Antibody side chains at a mixed polar and hydrophobic site on an archaeal peptidase domain

A surface that mixes exposed hydrophobic side chains with charges and loop backbone poses a difficult problem: a binder must cover the nonpolar patches while giving partners to the polar groups it shields from water. The target here, an archaeal Peptidase S24/S26A/S26B/S26C domain-containing protein, presents such a surface to an antibody Fv.

Target sequence: MAQIQAVIVGESMSPTLADGQMVIFSTPEERKPSPNDIVLFSHPYKRMNLVKRISHITDEGKYFMVGDNSDLLSSEDSHNFGPIAGEKIMGVLRETD

Starting Fv: VH: EVQLVQSGGGLVQPGRSLRLSCTASGFIFSKYYMSWVRQAPGKGLEWVGFITIKQYKYTTEYAASVKGRFTISRDDSKSIAYLQMNSLKTEDTAVYYCTRKYGPKLYWGQGTLVTVSS VL: DVVMTQSPLSLPVTPGEPASISCRSSQSLLKDDDVQYLDWYLQKPGQSPQLLIYLVSNRASGVPDRFSGSGSGTDFTLKISRVEAEDVGVYYCMQSRRGGSFTFGPGTKVDIK

Here is the predicted structure of the unmutated complex.
């Protein structure tokens, strides 16, 4: 099973993931991403990758992203750039709710 | 499918209060920001304010023209957004729209007329 | 405190001719990142505003290709290559910010001569 390593930059997932923390993601082939998973994905409009939590799946089958940090200004999320198509998701961090 | 149905408008005297409601259906209401936009007769669109979601502690923000007089709230269990308008002035006369933001796109209610006149 | 302006505020047009509407923001939309959340709405008489163009240049679903958007930074333009009678109404540019607030321009009324 392929893995992707990433270093967290910024505070959008605080306190769950800290700035500078190294995280190992599994690729999505084994399991479809689902609500409450933390995912690594491509920003739809910038050349960068983001780490966010899946809030819910939309009626169109896309993934609506939010940050764990309750500070509204800690980063962009799907309220700004919209929900994310599944092919943009590159890594999944499995969590129990 | 997405519907925003508004109610609660009418004619009121200056200095009085009025509460507008926006009932949502066709989407998971609790997961989306809700905004209010108004349009005075013959004038342009003016953002009034918005309310976030539980994840962001229901933070609100208001336009300077209404700050301190208007309060936005929501009841996620009933899928209703509210605009409480206090100390109403004649310049608050407008059609009021509730909106739902979906990325860059806004979904609009049908509008509710508020007339503030002696 | 982003202020949006539009020019012209009134635009009488002849069917079949091109039209151009300018929108300017008081602050660059590129300041914090390279995504420009600048949209165009059309409000036809008696209707709610309808999205035409999002993110500067992307046509919304069902919008004819005679509508196009362009621009960057502080200066943005909506063009109609060949105006039709159904295009009458008020055109607004709108800027949205990271926190979720947004600001409309004053509107440009497009009308048939």
């Amino acid at each position: 099973m392929a893995q992707i390593q990433a270093v967290i930059v910024g505070e959008s997932m605080s306190p769950t993931l800290a700035d500078g923390q190294m995280v190992i993601f599994s690729t999505p082939e084994e399991r479809k991403p689902s609500p409450n998973d933390i995912v690594l994905f491509s920003h739809p409009y910038k050349r960068m990758n983001l780490v966010k939590r899946i809030s819910h799946i939309t009626d169109e089958g896309k993934y609506f992203m939010v940050g764990d940090n309750s500070d509204l200004l800690s980063s962009e999320d799907s309220h700004n750039f919209g929900p994310i198509a599944g092919e943009k998701i590159m890594g999944v961090l499995r969590e129990t709710d | 499918e997405v519907q925003l149905v508004q109610s609660g408008g009418g004619l009121v005297q200056p200095g009085r209060s009025l509460r507008l409601s926006c009932t949502a259906s066709g989407f998971i209401f609790s997961k989306y920001y809700m905004s209010w936009v108004r349009q005075a007769p013959g004038k342009g669109l003016e953002w009034v304010g918005f309310i976030t979601i539980k994840q962001y502690k229901y933070t609100t923000e208001y336009a300077a023209s209404v700050k301190g007089r208007f309060t936005i709230s929501r009841d996620d269990s009933k899928s209703i957004a509210y605009l409480q308008m206090n100390s109403l002035k004649t310049e608050d006369t407008a059609v009021y729209y509730c909106t739902r933001k979906y990325g860059p796109k806004l979904y609009w209610g049908q509008g509710t007329l508020v007339t503030v006149s002696s | 405190d982003v202020v949006m302006t539009q020019s012209p505020l009134s635009l009488p047009v002849t069917p079949g001719e091109p039209a151009s509407i300018s929108c300017r923001s008081s602050q660059s939309l590129l300041k914090d990142d390279d995504v420009q959340y600048l949209d165009w709405y059309l409000q036809k008489p008696g209707q709610s505003p309808q999205l035409l163009i999002y993110l500067v240049s992307n046509r919304a679903s069902g919008v004819p290709d005679r509508f196009s958007g362009s621009g960057s930074g502080t200066d943005f333009t909506l063009k109609i290559s060949r105006v039709e009678a159904e295009d009458v109404g008020v055109y607004y540019c709108m800027q949205s910010r990271r926190g979720g607030s947004f600001t409309f321009g004053p509107g440009t009324k497009v009308d048939i001569k």

All structures and effects on binding are computed rather than measured, and may be mistaken. Numbering is sequential along each chain and follows no antibody scheme. Antibody residues carry VH or VL, and unprefixed residues belong to the target. Each mutant is built on, and compared with, the best design so far, called the parent.

The first mutant combines VH Phe50Glu with VL Arg97Met. The phenylalanine, in CDR-H2, rests against Leu72, while the arginine only grazes Asn80. Predicted affinity falls sharply. Neither replacement holds a steady contact, and VL Arg98 loses its backbone hydrogen bond to Asn80. A carboxylate is probably a poor neighbour for leucine, although either substitution could be responsible.

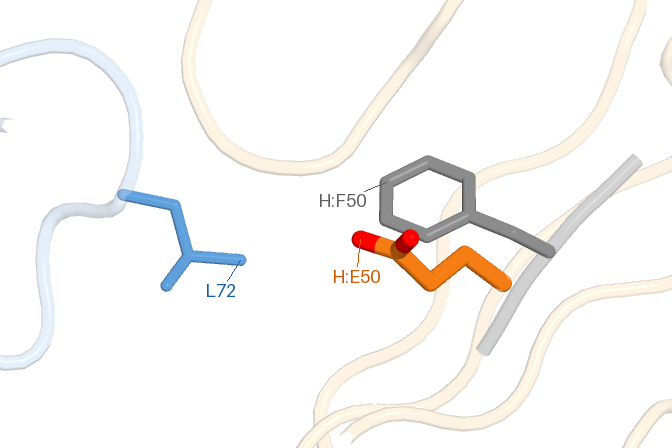
VH Phe50Glu beside Leu72, with the old side chain in gray, the new one in orange and the target in blue. Only one of the repeated predictions is pictured each time, with dashes for its possible hydrogen bonds; only those that persist from model to model count as bonds in the text.

Next come VH Lys31Pro and VH Gly103Asp. The lysine lies against His56 and bonds through its backbone to His79; the glycine, in CDR-H3, skims the stretch from Ser78 to Gly82. This mutant scores below the parent. Proline preserves the lysine's contacts and aspartate meets Phe81, so lost contacts do not explain the result. Altered loop flexibility or a charge beside the aromatic ring might.

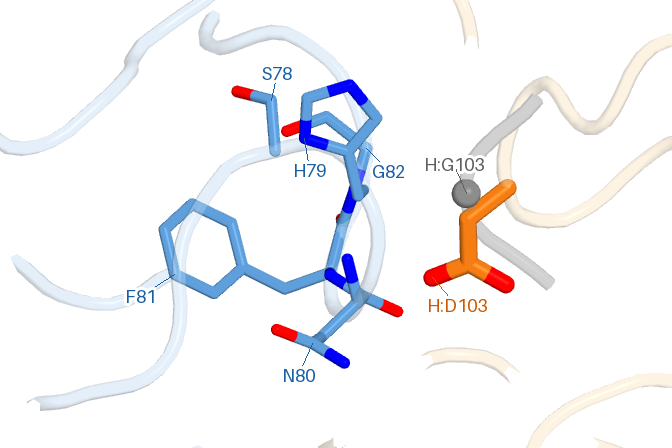
VH Gly103Asp alongside the target segment from Ser78 to Gly82.

VH Tyr32Asp replaces a ring that contacts His56 and Phe64 and hydrogen-bonds to the histidine. It comes with VL Arg98Lys, where arginine lies along Ser75 and Glu76. Predicted affinity falls. Lysine keeps the backbone bond to Asn80 and shifts toward Leu73, while aspartate leaves His56 and hardly reaches Phe64. Lost aromatic packing is a plausible cause.

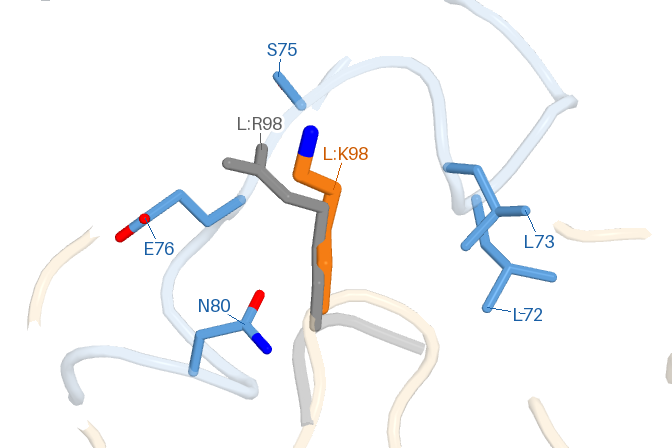
VL Arg98Lys among Leu72, Leu73, Ser75, Glu76 and Asn80.

The fourth mutant carries VH Tyr56Asn, VH Lys101Tyr and VH Gly103His. The original tyrosine covers Ser70 and Leu72 and bonds to Asp77 and the Gly67 backbone; the lysine and glycine brush His79 and Asn80. The combination scores below the parent. Asparagine bonds to the Gly67 and Asn69 backbone, the new tyrosine meets His79, and histidine engages Tyr45 and His79 through Gly82. However, VH Ile28 leaves His56, suggesting that a bulkier CDR-H3 gains contacts by disturbing the fit elsewhere.

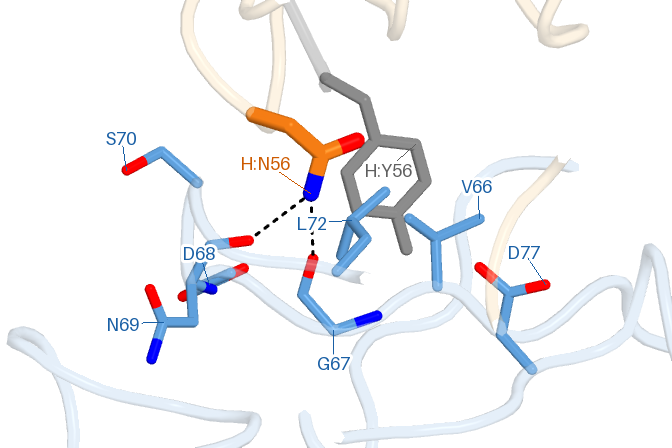
VH Tyr56Asn near Gly67, Asn69, Ser70, Leu72 and Asp77.

VH Tyr56Asp changes the same tyrosine, together with VH Ile53Leu at a position in faint contact with His79. Predicted affinity is essentially unchanged, and the parent is kept. Leucine remains peripheral, and aspartate retains only the Leu72 contact. The tyrosine's hydrogen bonds therefore seem dispensable in this setting, perhaps because water can satisfy the same groups.

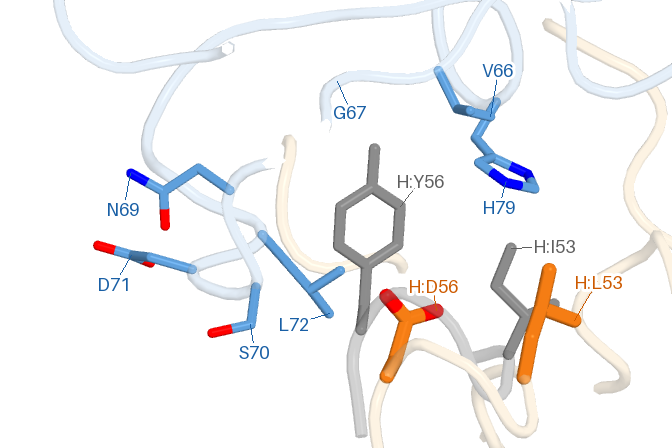
VH Tyr56Asp and VH Ile53Leu with Gly67, Ser70, Leu72 and His79.

In the sixth mutant, VH Ile28Ala, VH Tyr102Asn and VL Val35Gln arrive together. The isoleucine touches His56, the tyrosine spans Thr58 and Pro83 and bonds to Glu60, and the valine sits against Tyr45 and Lys46. The result is a fall in predicted affinity. Glutamine adds a bond to the Tyr45 backbone, but alanine loses hold of the target and asparagine keeps only Pro83. The lost packing may outweigh the new bond.

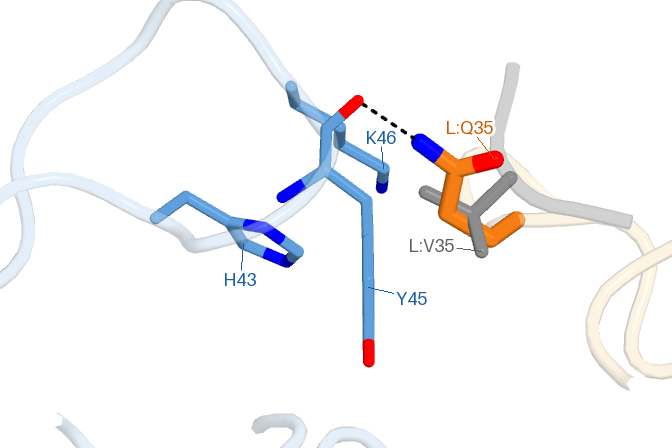
VL Val35Gln facing His43, Tyr45 and Lys46.

VH Tyr102Glu and VL Val35Asp revisit that tyrosine and valine, joined by VL Asp34Glu, where aspartate only skirts Tyr45 and Lys46. Predicted affinity rises, and all three substitutions pass into the new parent. VL Asp35 forms a salt bridge with Lys46 and a hydrogen bond to His43, and VH Gly103 gains a backbone-to-backbone bond with Ser78. Pairing with Lys46 is a likely contributor, though it is not isolated. The gain comes even with like charges close together: VH Glu102, still on Pro83, approaches Glu60, and both new VL acids approach Glu76.

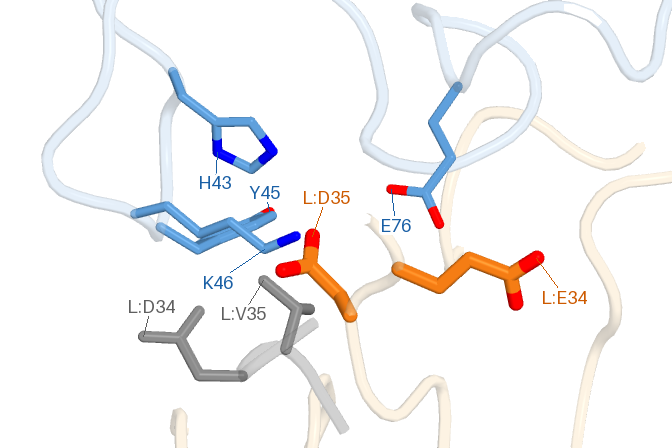
VL Val35Asp and VL Asp34Glu with His43, Tyr45, Lys46 and Glu76.

This parent receives VH Tyr32Trp, VH Glu102Gln and VL Leu55Asn. The tyrosine contacts His56 and Phe64, the glutamate Pro83, and the leucine Tyr45. The mutant scores far below it. Those contacts survive, and tryptophan even adds Thr58, but VH Ile28 leaves His56 and CDR-L1 loses hydrogen bonds to His43 and Lys46. The larger ring may shift the fit, or asparagine may cover Tyr45 less well than leucine.

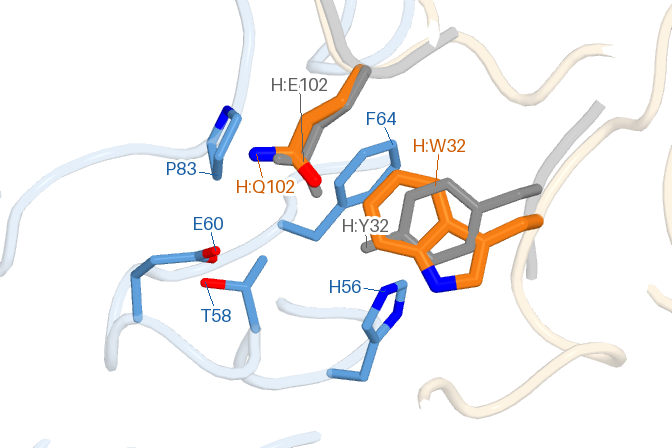
VH Tyr32Trp and VH Glu102Gln near His56, Thr58, Glu60, Phe64 and Pro83.

The ninth mutant joins VH Tyr33Glu, VH Glu102Asp and VL Leu55Ile, at residues touching His79, Pro83 and Tyr45, respectively. Predicted affinity falls steeply. Glutamate and isoleucine keep their partners, but the shorter aspartate scarcely reaches Pro83, and VL Arg98 loses its bond to Asn80. Reduced reach and the cost of partly burying a charge at VH 33 are both possible causes.

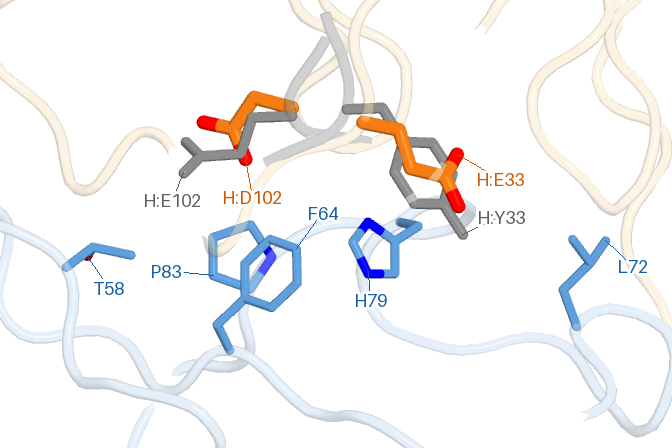
VH Glu102Asp and VH Tyr33Glu with Thr58, Phe64, Leu72, His79 and Pro83.

VH Tyr33Ile and VL Tyr54Ile exchange two rings for branched aliphatic chains. The first tyrosine rests on His79 and the second, a framework residue, on Tyr45. This mutant scores above the parent and replaces it. VH Ile33 contacts both Leu72 and His79, while VL Ile54 stays on Tyr45. Nearby, VH Tyr56 meets His79, VH Lys101 bonds to its backbone, and VH Pro104 settles on Phe81, although some VL hydrogen bonds disappear, including that to His43. Either smaller side chain may let the surfaces seat more closely.

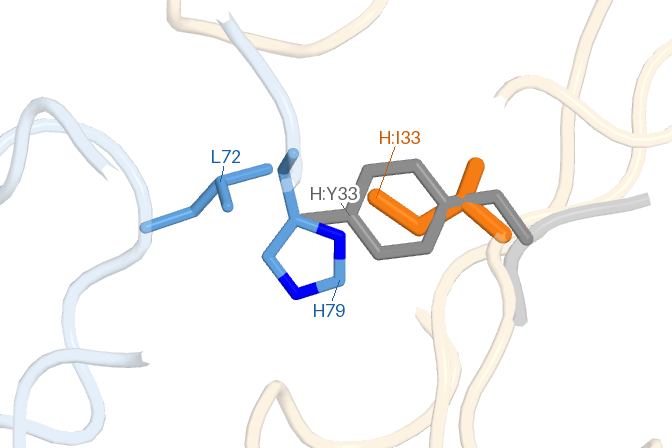
VH Tyr33Ile beside Leu72 and His79.

With both isoleucines in place, the next mutant introduces VH Glu102Tyr, VH Tyr107Pro and VL Leu55Val. The glutamate lies on Pro83, the tyrosine grazes Glu60, and the leucine now covers Tyr45 and Lys46. A large fall in predicted affinity follows. VH Tyr102 recovers Thr58 and its bond to Glu60, but proline makes no lasting contact, valine misses Lys46, and the VL Asp35 salt bridge breaks. A looser hold around Lys46 may be the main cost.

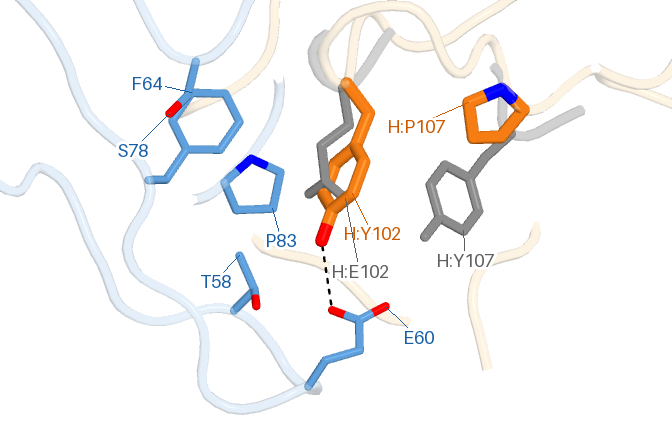
VH Glu102Tyr and VH Tyr107Pro with Thr58, Glu60, Phe64, Ser78 and Pro83.

VH Glu102Phe and VH Gly103Leu alter adjacent CDR-H3 residues, one touching Pro83 and the other bonded to the Ser78 backbone. The pair scores far below the parent. Phenylalanine moves to His79 and Asn80, leucine meets Gly82, and the Ser78 bond vanishes along with the contacts of VH Lys101 and VH Pro104. The loop apparently cannot take this bulk without rearranging.

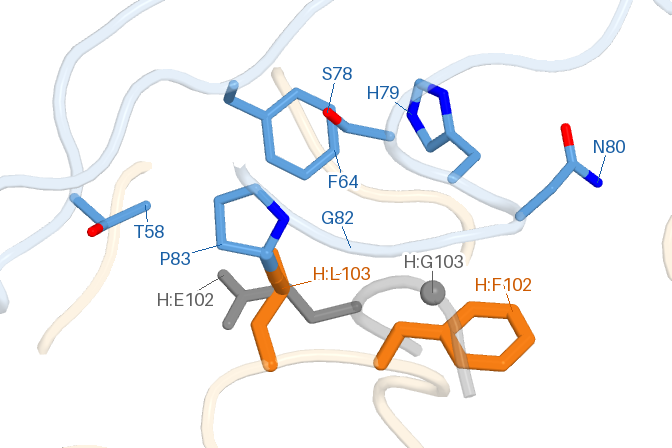
VH Glu102Phe and VH Gly103Leu near Ser78, His79, Asn80, Gly82 and Pro83.

Two reversions, VH Ile33Tyr and VL Asp35Val, accompany VL Gly99Pro. The isoleucine spans Leu72 and His79, the aspartate pairs with Lys46, and the glycine brushes Leu72 and Leu73. Predicted affinity falls a long way. Tyrosine keeps only His79, which proline also touches, and valine contacts Tyr45 and Lys46 with no charge to offer. This fits a role for the salt bridge and the Leu72 packing, though proline may carry its own penalty.

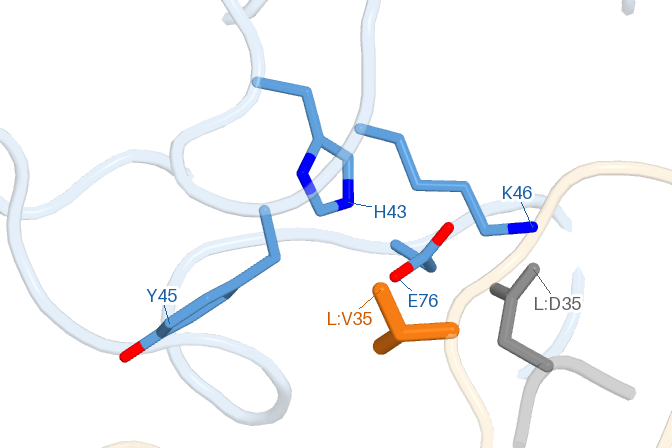
VL Asp35Val among His43, Tyr45, Lys46 and Glu76.

The fourteenth mutant pairs VH Lys31Leu, at a His56 contact, with VH Gly103Ser, at the backbone link to Ser78. It scores far below the parent. Leucine still touches His56, whereas serine loses the link and only skims Phe81 and Gly82. Aspartate, histidine, leucine and now serine have all appeared here in lower-scoring mutants, suggesting that the loop needs glycine's small size or conformational freedom, although none was introduced alone.

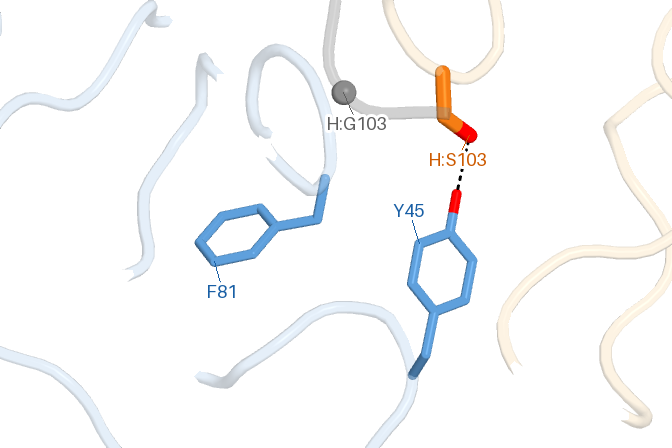
VH Gly103Ser near Tyr45 and Phe81, with the parent superimposed on the mutant's pose.

VH Gly26Ser and VH Thr52Met affect residues in marginal contact with Asp59 and Leu72, respectively. Alongside them, VL Arg98Val shortens a side chain that runs along Leu73, Ser75 and Glu76 and bonds to the Leu73 backbone. Predicted affinity falls. The VH positions stay marginal; valine keeps Glu76 and gains a backbone bond to Asn80 but gives up Leu73 and Ser75. Lost reach probably matters, as may the accompanying loss of the Lys46 salt bridge.

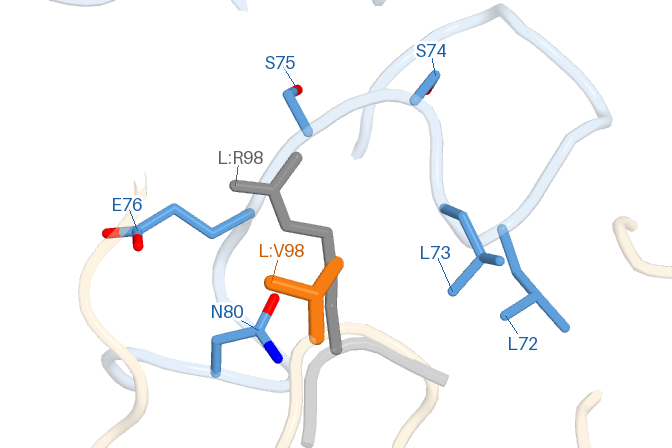
VL Arg98Val beside Leu73, Ser75, Glu76 and Asn80.

VH Tyr32Phe removes the hydroxyl from the ring bonded to His56, while VH Tyr56Arg replaces a ring against Ser70, Leu72 and His79. Together they score far below the parent. Phenylalanine preserves the packing without the hydrogen bond, and arginine gains a salt bridge to Asp77 but loses Ser70 and the bond to His79. Since VH 56 earlier tolerated aspartate, the missing VH 32 hydroxyl or a cost specific to arginine seems likely.

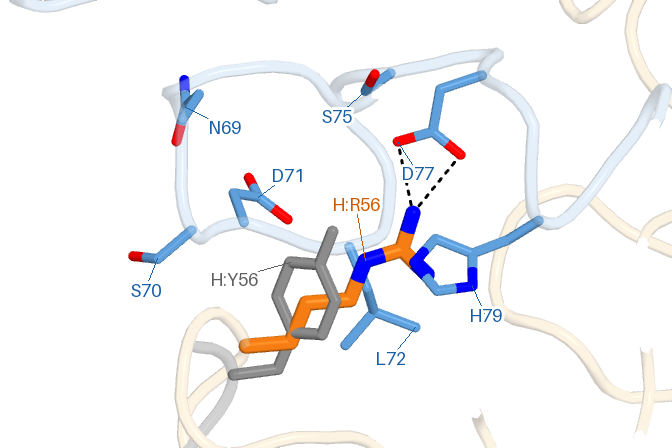
VH Tyr56Arg with Ser70, Leu72, Asp77 and His79.

The seventeenth mutant combines VH Ile33Gln, at the Leu72 and His79 contact, with VH Glu102Tyr, beside Pro83. Predicted affinity falls. Glutamine engages His79 but not Leu72, while tyrosine again reaches Thr58 and bonds to Glu60. A nonpolar side chain seems better suited to VH 33, although the contacts leave the contribution of VH 102 unclear.

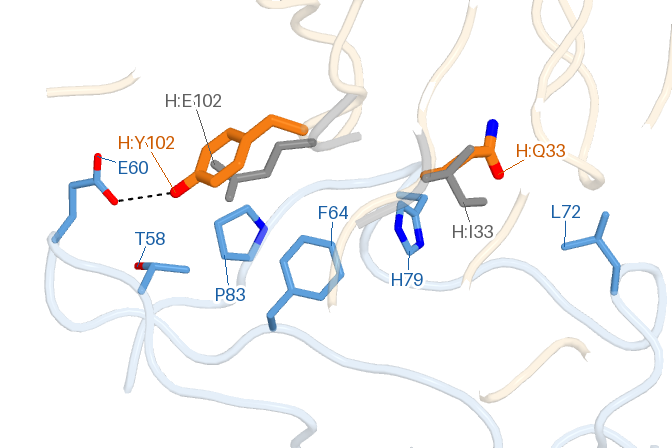
VH Glu102Tyr and VH Ile33Gln with Thr58, Glu60, Leu72, His79 and Pro83.

The best design overall is the tenth mutant, which carries VH Tyr33Ile, VH Tyr102Glu, VL Asp34Glu, VL Val35Asp and VL Tyr54Ile. It scores far above the starting Fv, and its interface is modelled with confidence.

Final Fv: VH: EVQLVQSGGGLVQPGRSLRLSCTASGFIFSKYIMSWVRQAPGKGLEWVGFITIKQYKYTTEYAASVKGRFTISRDDSKSIAYLQMNSLKTEDTAVYYCTRKEGPKLYWGQGTLVTVSS VL: DVVMTQSPLSLPVTPGEPASISCRSSQSLLKDDEDQYLDWYLQKPGQSPQLLIILVSNRASGVPDRFSGSGSGTDFTLKISRVEAEDVGVYYCMQSRRGGSFTFGPGTKVDIK

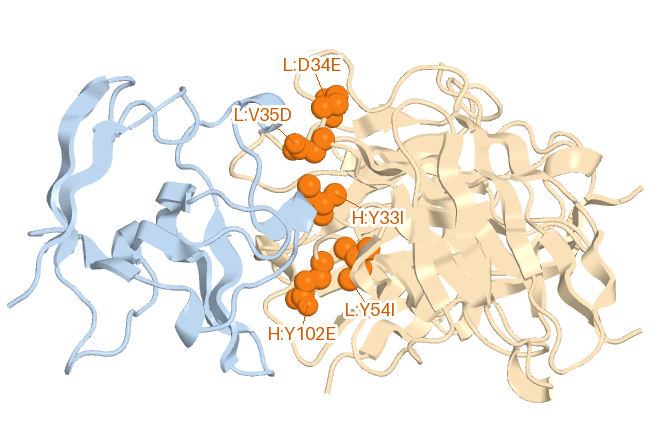
The whole final complex, with the target in pale blue, the Fv in pale orange and side chains that differ from the start as orange spheres.

Because substitutions always came in groups, the preferences of individual positions remain inferences. In VH, the predictions favor tyrosine at 32, whose ring and hydroxyl serve Phe64 and His56, and an aliphatic isoleucine at 33 against Leu72 and His79. Glycine at VH 103 appears to let CDR-H3 lie close along Ser78 to Phe81. Glutamate at VH 102 belongs to the best combinations despite nearby Glu60, a preference the contacts do not explain. In VL, the predictions favor aspartate at 35 to pair with Lys46, isoleucine at 54 and leucine at 55 over Tyr45, and a long arginine at 98 along Leu73, Ser75 and Glu76.

The predictions disfavor adding a side chain at VH 103, placing glutamate or glutamine at VH 33, and replacing VH Tyr32 or VL Leu55, even with close relatives. On this surface, an added hydrogen bond or salt bridge is not expected to help if it comes at the expense of nonpolar packing or the close fit of CDR-H3.